Side-chain replacements in a minibinder against 8-oxo-dGTP diphosphatase

The target is an 8-oxo-dGTP diphosphatase from Actinomycetes, a type of enzyme that breaks down an oxidized nucleotide before it can enter DNA.

Target sequence: MPNQIIVAGAIIADCTLLVAQRDRPPELAGRWELPGGKVRAGETEPEALARELAEELGVEVAVGERLGGDIDLDSTATLRAYRVELIGGRPHPREHRALRWVTAAELHAVDWVPADRGWLAALADAL

The binder is a 72-residue minibinder that faces the target with two helices.

Starting sequence: SRSERRLRRLYNEIFMPAAPRLLVGLHRLGVITREELRESYRAVLEESMKIYRAVLERVRERLRGGGGDDAE

Co-folded model of the target and the binder:
């Protein structure tokens, strides 16, 4: 069974990180994540992440280096984070409940989607 | 396949990040405008995908011809 790759973007500007508040499903609603989504057949991971961030936030981004390690969600999906530069537009929550820019000092106080906590050390180093 | 996974990993983690580092750096230094940055990055995505697909197809053709990367 093919493993689904889900890409996520660490958008960093002015020493702050953009985090996005989930609105669904009910068990994750209200928790915060790095925005992103599923890679489609025929897409590369940078292409998918740029597309997902345009759809979710209305922004243009340049996708850079991997951030942190792979996070396996059970046997069906793997999460992979990338550093992302904002190159056009202003983020707007098109699919999320809210957006927030957080400093390194605020990282651990964020009510993260559980899986994304695996990236906290890498996020702190990048800020 | 193993070869396909390796190609994908190197493309995503080694190949693609180099261009954004250069382009964003040039913009920060004032060598290119923001619009030039956006256009150049869009072109990088397009051309890099063509290269990736070309290499992937050659790997797949070899594997269909019985070259098997899992046969070690």
């Amino acid at each position: 069974m093919p493993n689904q790759i889900i890409v996520a973007g660490a958008i960093i500007a002015d020493c702050t990180l953009l985090v996005a508040q989930r609105d669904r499903p009910p068990e994750l609603a209200g928790r915060w994540e790095l925005p992103g989504g599923k890679v489609r057949a025929g897409e590369t991971e940078p292409e998918a992440l740029a597309r997902e961030l345009a759809e979710e936030l209305g922004v243009e981004v340049a996708v850079g280096e991997r951030l942190g390690g792979d996070i396996d969600l059970d046997s069906t999906a793997t999460l992979r984070a990338y550093r992302v530069e904002l190159i056009g537009g202003r983020p707007h929550p098109r699919e999320h409940r809210a957006l927030r820019w957080v400093t390194a000092a605020e990282l651990h106080a964020v009510d993260w989607v559980p899986a994304d906590r695996g990236w906290l050390a890498a996020l702190a180093d990048a800020l | 396949s193993r070869s396909e996974r390796r190609l994908r990993r190197l493309y995503n983690e080694i190949f693609m990040p180099a261009a954004p580092r250069l382009l964003v750096g040039l913009h920060r230094l004032g060598v290119i405008t923001r619009e030039e940055l956006r256009e150049s990055y869009r072109a990088v995505l397009e051309e890099s995908m063509k290269i990736y697909r070309a290499v992937l197809e050659r790997v797949r053709e070899r594997l269909r011809g019985g070259g098997g990367d899992d046969a070690e």

The target site includes a helix bearing Glu45, Pro46 and Glu47, strands bearing Glu60 to Glu65, Arg80, Tyr82 and Glu85 to Gly88, and the loop residues Gly42, Thr44 and Arg66.

Every structure and binding outcome here is computed rather than measured. Each mutant is made from, and compared with, the baseline, meaning the best design so far.

1. Binder Asn12, in helix 1, rests against target Glu45. If we introduce N12H, should we expect the binder to improve? Prediction: No, expect a steep decline. The mutant has no reliable placement on the target, so its contacts are unknown. A histidine ring may fit poorly where the smaller amide sits.

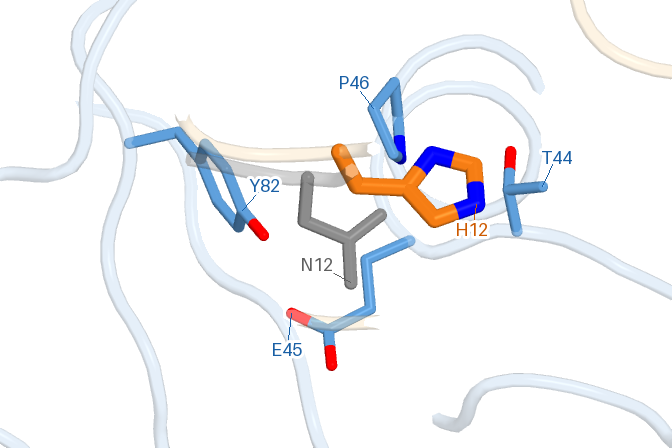
N12H laid onto the baseline pose, with the old side chain gray, the new one orange, and target Thr44, Glu45, Pro46 and Tyr82 blue. Throughout, dashed lines are the polar contacts of just the one model drawn; the text goes by what most predictions agree on, which may be fewer bonds.

2. Binder Arg38, in helix 2, forms a salt bridge with target Glu60 and lies against target Ile87. How does predicted affinity change with R38Y? Prediction: It falls sharply. No dependable bound arrangement emerges. Tyrosine offers nonpolar surface but no positive charge, so losing the pairing with Glu60 is a likely cause.

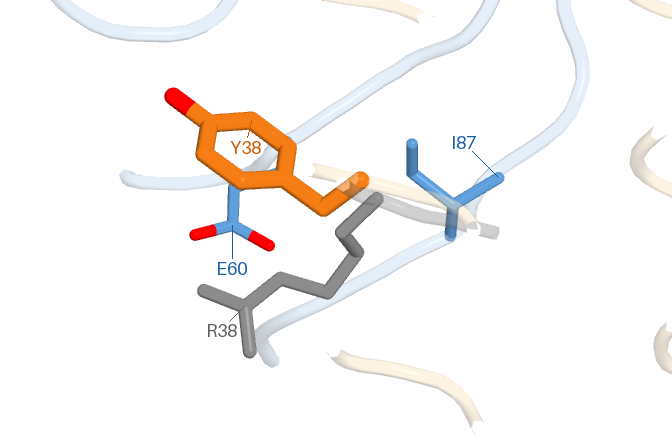
R38Y beside target Glu60 and Ile87.

3. R38M puts a flexible, uncharged chain in place of the same binder arginine, the partner of target Glu60 and Ile87. Is it an upgrade? Prediction: No, a major downgrade. The binder's position becomes uncertain. Methionine can mimic arginine's hydrocarbon stem, which suggests that the stem is insufficient without the charged tip.

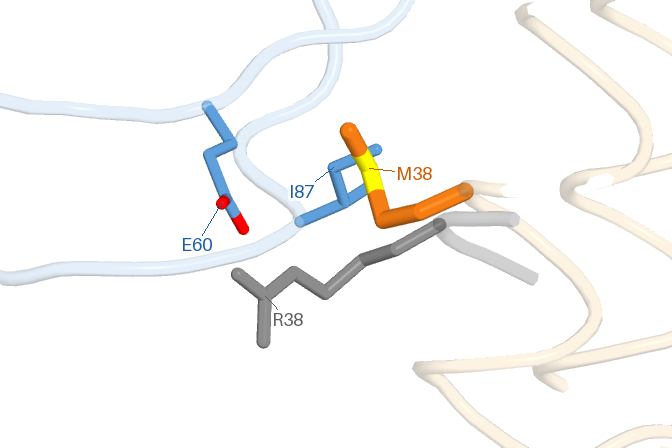
R38M with target Glu60 and Ile87.

4. Binder Arg21, in helix 1, makes a salt bridge with target Glu65. Briefly, what does R21E do to modelled binding? Prediction: It impairs it. The complex cannot be modelled with confidence. Reversing the charge probably turns attraction to Glu65 into repulsion.

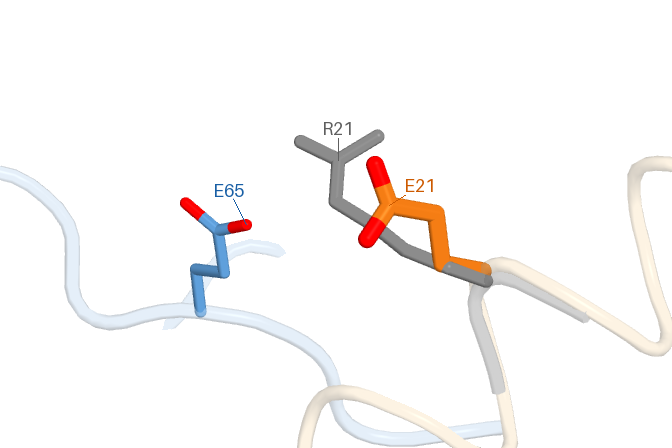
R21E beside target Glu65.

5. Binder Glu13, in helix 1, lies against target Arg66 and forms salt bridges with it and target Arg80. Should we expect E13N to improve the binder? Prediction: No, expect a large decline. The mutant has no trustworthy pose. Asparagine is shorter and neutral, and presumably cannot complement this positive patch as glutamate does.

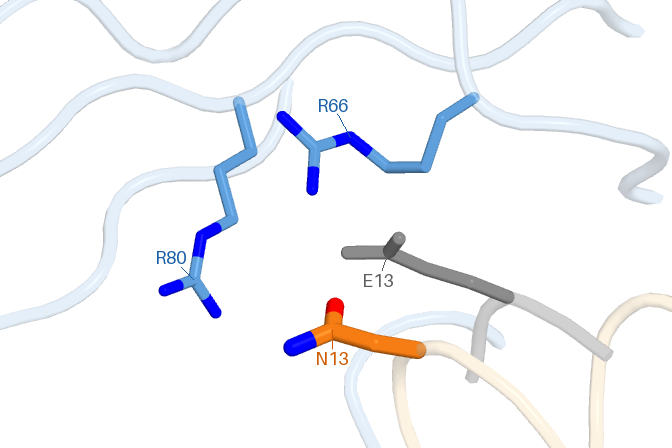
E13N with target Arg66 and Arg80.

6. Binder Tyr11, in helix 1, leans on target Thr44. What happens to predicted affinity with Y11H? Prediction: It drops a long way. The new contacts cannot be assigned reliably. The smaller, more polar ring may cover the target surface around Thr44 less well.

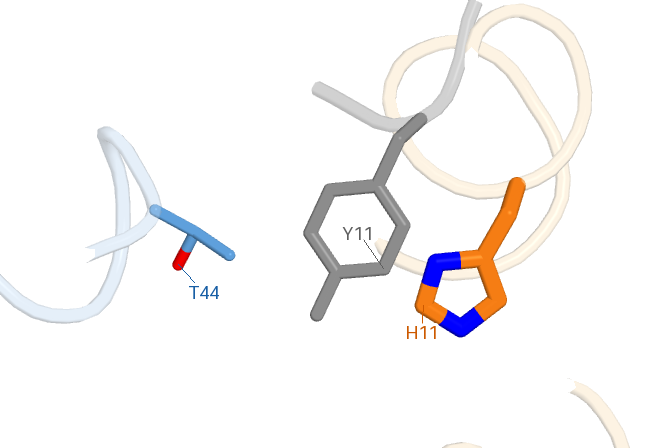
Y11H beside target Thr44.

7. Binder Tyr41, in helix 2, sits against target Ala62 and Ile87 and hydrogen-bonds to the backbone of target Val63. Is Y41F an upgrade? Prediction: No, a severe downgrade. No convincing complex is found. Phenylalanine lacks only the hydroxyl, which points to the backbone hydrogen bond as the important loss.

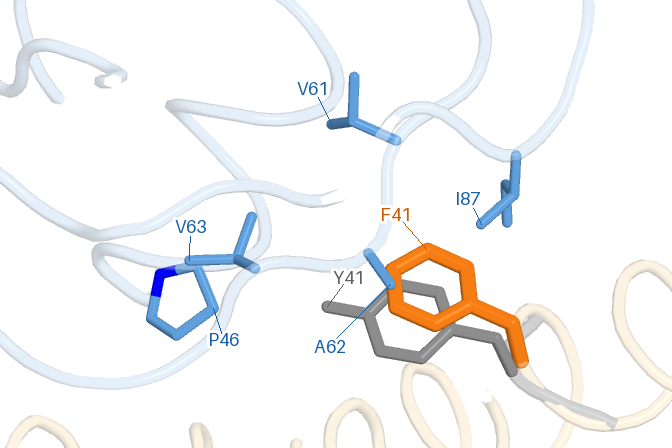
Y41F laid onto the baseline pose, with target Pro46, Val61, Ala62, Val63 and Ile87.

8. Binder Tyr52, in helix 2, also touches target Thr44. In short, how does Y52F affect computed binding? Prediction: It impairs it greatly. The bound position is left in doubt. Tyr52 shows no hydrogen bond to the target, so its contacts do not explain why the hydroxyl matters.

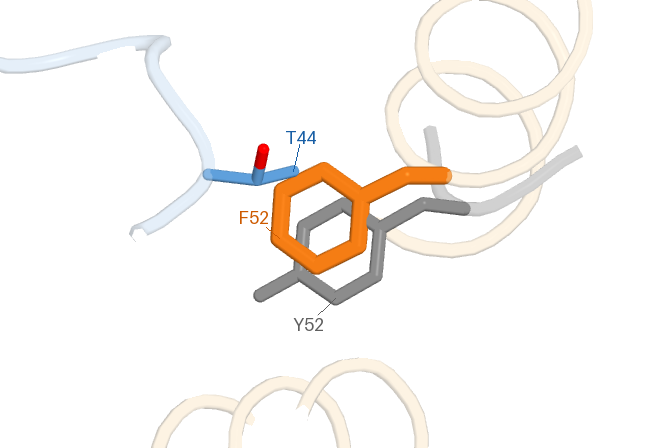
Y52F beside target Thr44.

9. Binder Val59, in helix 2, has no lasting contact with the target. If we introduce V59I, should we expect improvement? Prediction: Yes, a large improvement is expected, and this mutant becomes the baseline. Ile59 makes no consistent target contact either. Elsewhere, binder Tyr11 gains contact with target Pro46 and binder Arg53 forms a salt bridge with target Glu47, while binder Glu13 loses its bridge to target Arg80. The larger side chain may adjust how the binder's helices fit together, improving the interface indirectly.

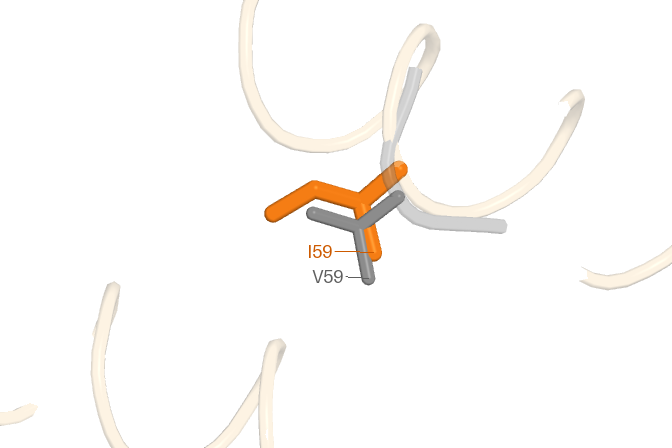
V59I, with no target residue near enough to be drawn.

10. In the V59I baseline, binder Tyr41 still meets target Ala62 and Ile87 and bonds to the target's Val63 backbone. How does predicted affinity respond to Y41L? Prediction: It falls steeply. The mutant cannot be placed with confidence. Leucine is hydrophobic but, like phenylalanine, cannot supply the side-chain hydrogen bond, a plausible shared cause.

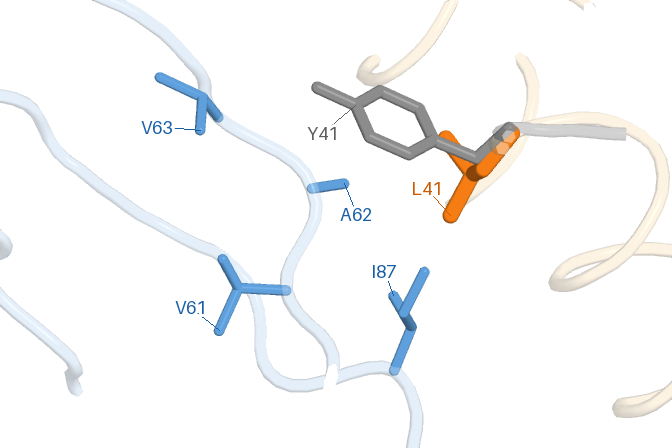
Y41L overlaid on the baseline pose, with target Val61, Ala62, Val63 and Ile87.

11. Binder Pro17, in helix 1, nestles against target Gly64 and Glu65. Is P17A an upgrade? Prediction: No, a large downgrade. No reliable pose results. Alanine usually suits a helix better, but here the proline ring may fit the surface left open by glycine, or bend the helix usefully.

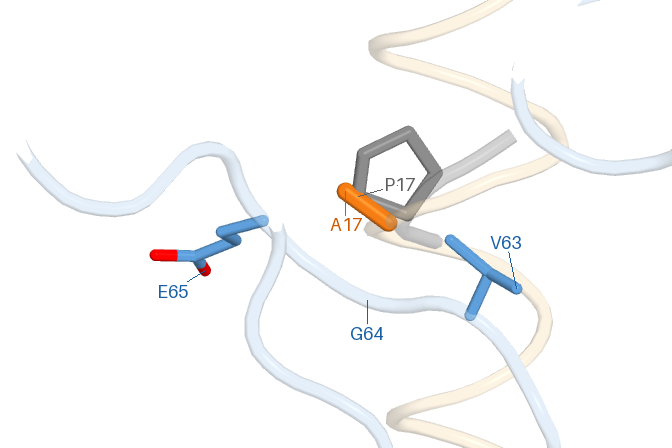
P17A laid onto the baseline pose, with target Val63, Gly64 and Glu65.

12. Binder Tyr11 now covers both Thr44 and Pro46 of the target. Briefly, what does Y11L do to expected binding? Prediction: It impairs it badly. The geometry of the complex is uncertain. Together with Y11H, this suggests that neither a smaller ring nor an aliphatic chain substitutes for tyrosine's broad ring and hydroxyl.

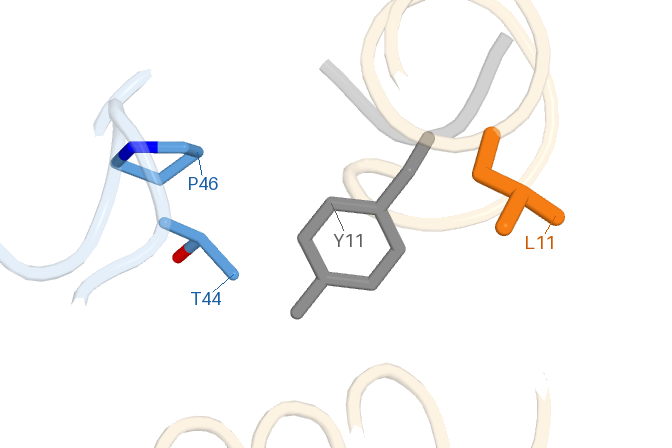
Y11L overlaid on the baseline pose, with target Thr44 and Pro46.

13. In this baseline, binder Asn12 both touches and hydrogen-bonds to target Glu45. Should we expect N12K to improve the binder? Prediction: No, expect a sharp decline. There is no credible bound model from which to read contacts. Lysine could in principle pair with glutamate, but this result and N12H suggest that a compact amide fits better than a larger side chain.

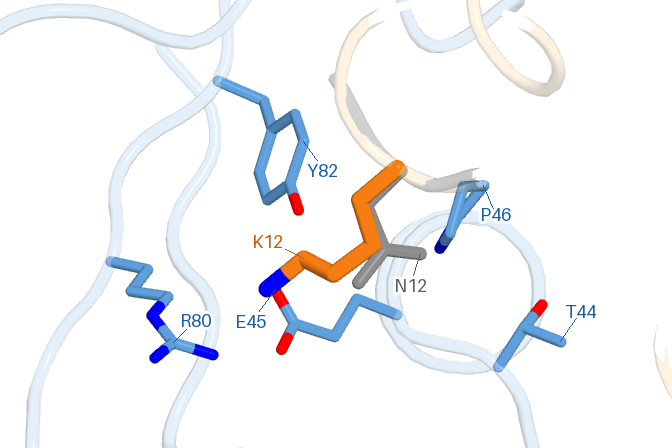
N12K laid onto the baseline pose, with target Thr44, Glu45, Pro46, Arg80 and Tyr82.

14. Binder Pro20, in helix 1, rests on target Ala62. How does predicted affinity change with P20A? Prediction: It rises, and the baseline becomes V59I/P20A. Ala20 only grazes target Ala62, Val63 and Gly64. Binder Asn12 gains contact with target Pro46, and binder Glu13 recovers its salt bridge to target Arg80. Alanine restores a backbone NH, which may relax the helix and help other residues settle against the target.

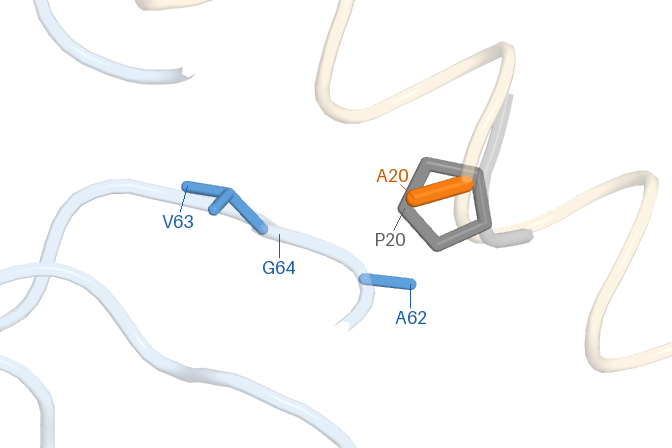
P20A with target Ala62, Val63 and Gly64.

15. Binder Arg38 retains its salt bridge to target Glu60 and its contact with target Ile87. Is R38N an upgrade? Prediction: No, a major downgrade. The binder has no dependable placement. Asparagine is polar, but shares with tyrosine and methionine the lack of a positive charge, again the likely problem.

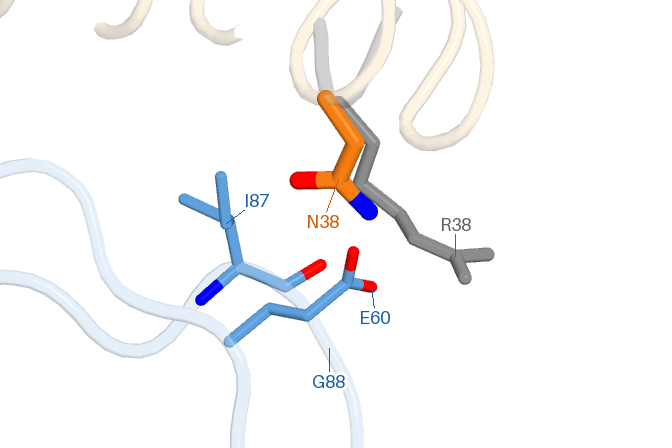
R38N overlaid on the baseline pose, with target Glu60, Ile87 and Gly88.

16. Binder Val24, in helix 1, presses against target Glu85. In short, how does V24N affect modelled binding? Prediction: It impairs it severely. The resulting contacts are unclear. Even glutamate has a nonpolar stem, which valine may fit better than an amide does, and asparagine may also unsettle the helix.

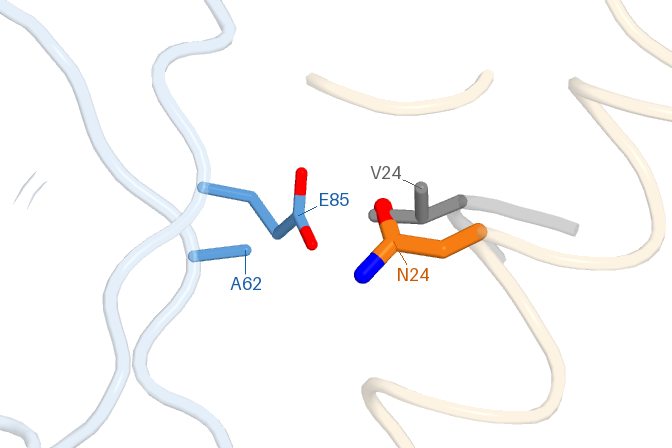
V24N with target Ala62 and Glu85.

17. Binder Tyr41 continues to contact target Ala62 and Ile87 while bonding to the target's Val63 backbone. If we introduce Y41I, should we expect improvement? Prediction: No, expect a large decline. Ile41 still touches Ala62 and Ile87, but the hydrogen bond is gone. Binder Tyr11 also loses contact with target Pro46, binder Arg42 loses its salt bridge to target Glu60, and binder Arg53 loses a hydrogen bond to the target's Gly42 backbone. All three replacements at position 41 remove the hydroxyl, which may help align the wider interface.

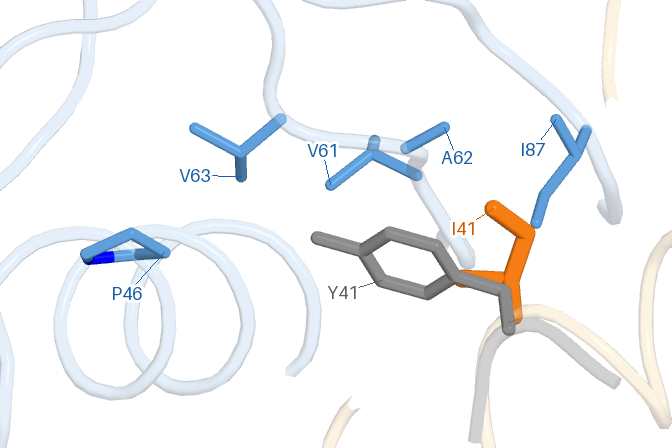
Y41I with target Pro46, Val61, Ala62, Val63 and Ile87.

18. Binder Met49, in helix 2, lies against target Thr44 and Glu47. What happens to predicted affinity with M49A? Prediction: It rises, and the replacement joins the baseline. Ala49 keeps only the Glu47 contact. Binder Asn12 loses contact with target Pro46, binder Glu13 loses its bridge to target Arg80, and binder Arg8 comes near that like-charged arginine. These contacts do not explain the gain, though a small, helix-favoring residue may relieve crowding.

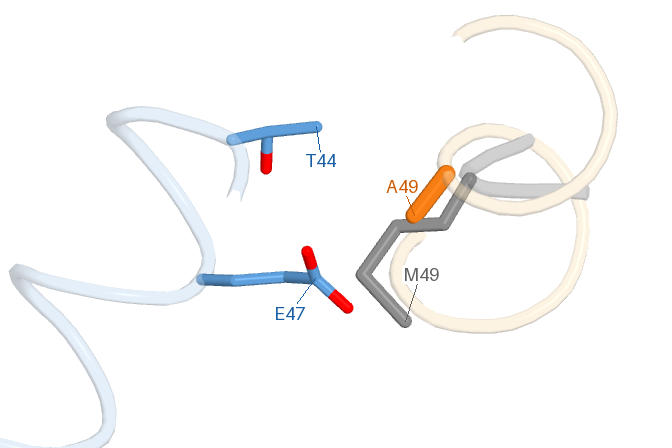
M49A with target Thr44 and Glu47.

The best design overall is P20A/M49A/V59I, predicted to bind far better than the start and modelled with a confident interface.

Final sequence: SRSERRLRRLYNEIFMPAAARLLVGLHRLGVITREELRESYRAVLEESAKIYRAVLERIRERLRGGGGDDAE

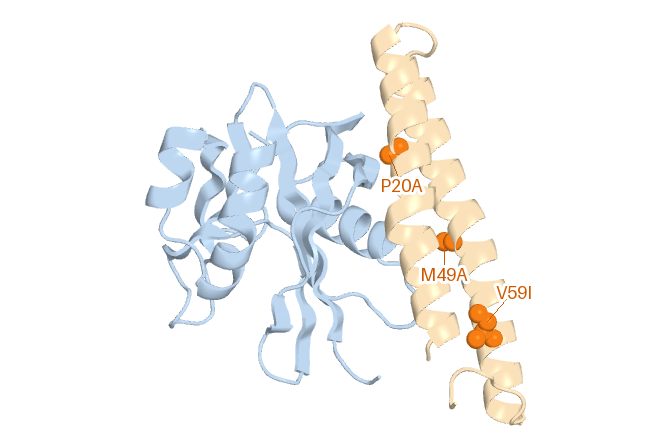
The whole final complex, with the target pale blue, the binder pale orange, and the P20A/M49A/V59I side chains as orange spheres.

What does this target want from a binder? The predictions favor charges that complement its largely acidic site. Binder Arg21 pairs with target Glu65, Arg28 with target Glu85, Arg38 and Arg42 with target Glu60, and Arg53 with target Glu47, while binder Glu13 meets the positive target Arg66. Of these binder positions, only 13, 21 and 38 are tested by replacement.

They also favor particular shapes and hydrogen bonds. The binder does best with tyrosine at 41 to reach the target's Val63 backbone, tyrosines at 11 and 52 around target Thr44, and a compact asparagine at 12 that bonds to target Glu45 and Tyr82. Proline at binder position 17 and valine at 24 suit the target's strands. Alanine is preferred at binder positions 20 and 49, and isoleucine at 59, away from the interface.

The predictions argue against neutralizing binder positions 13 or 38, reversing the charge at 21, enlarging 12, making 24 polar, or replacing the interface tyrosines, even with similar residues. They also caution against treating all helix prolines alike, since they favor alanine at 20 but proline at 17.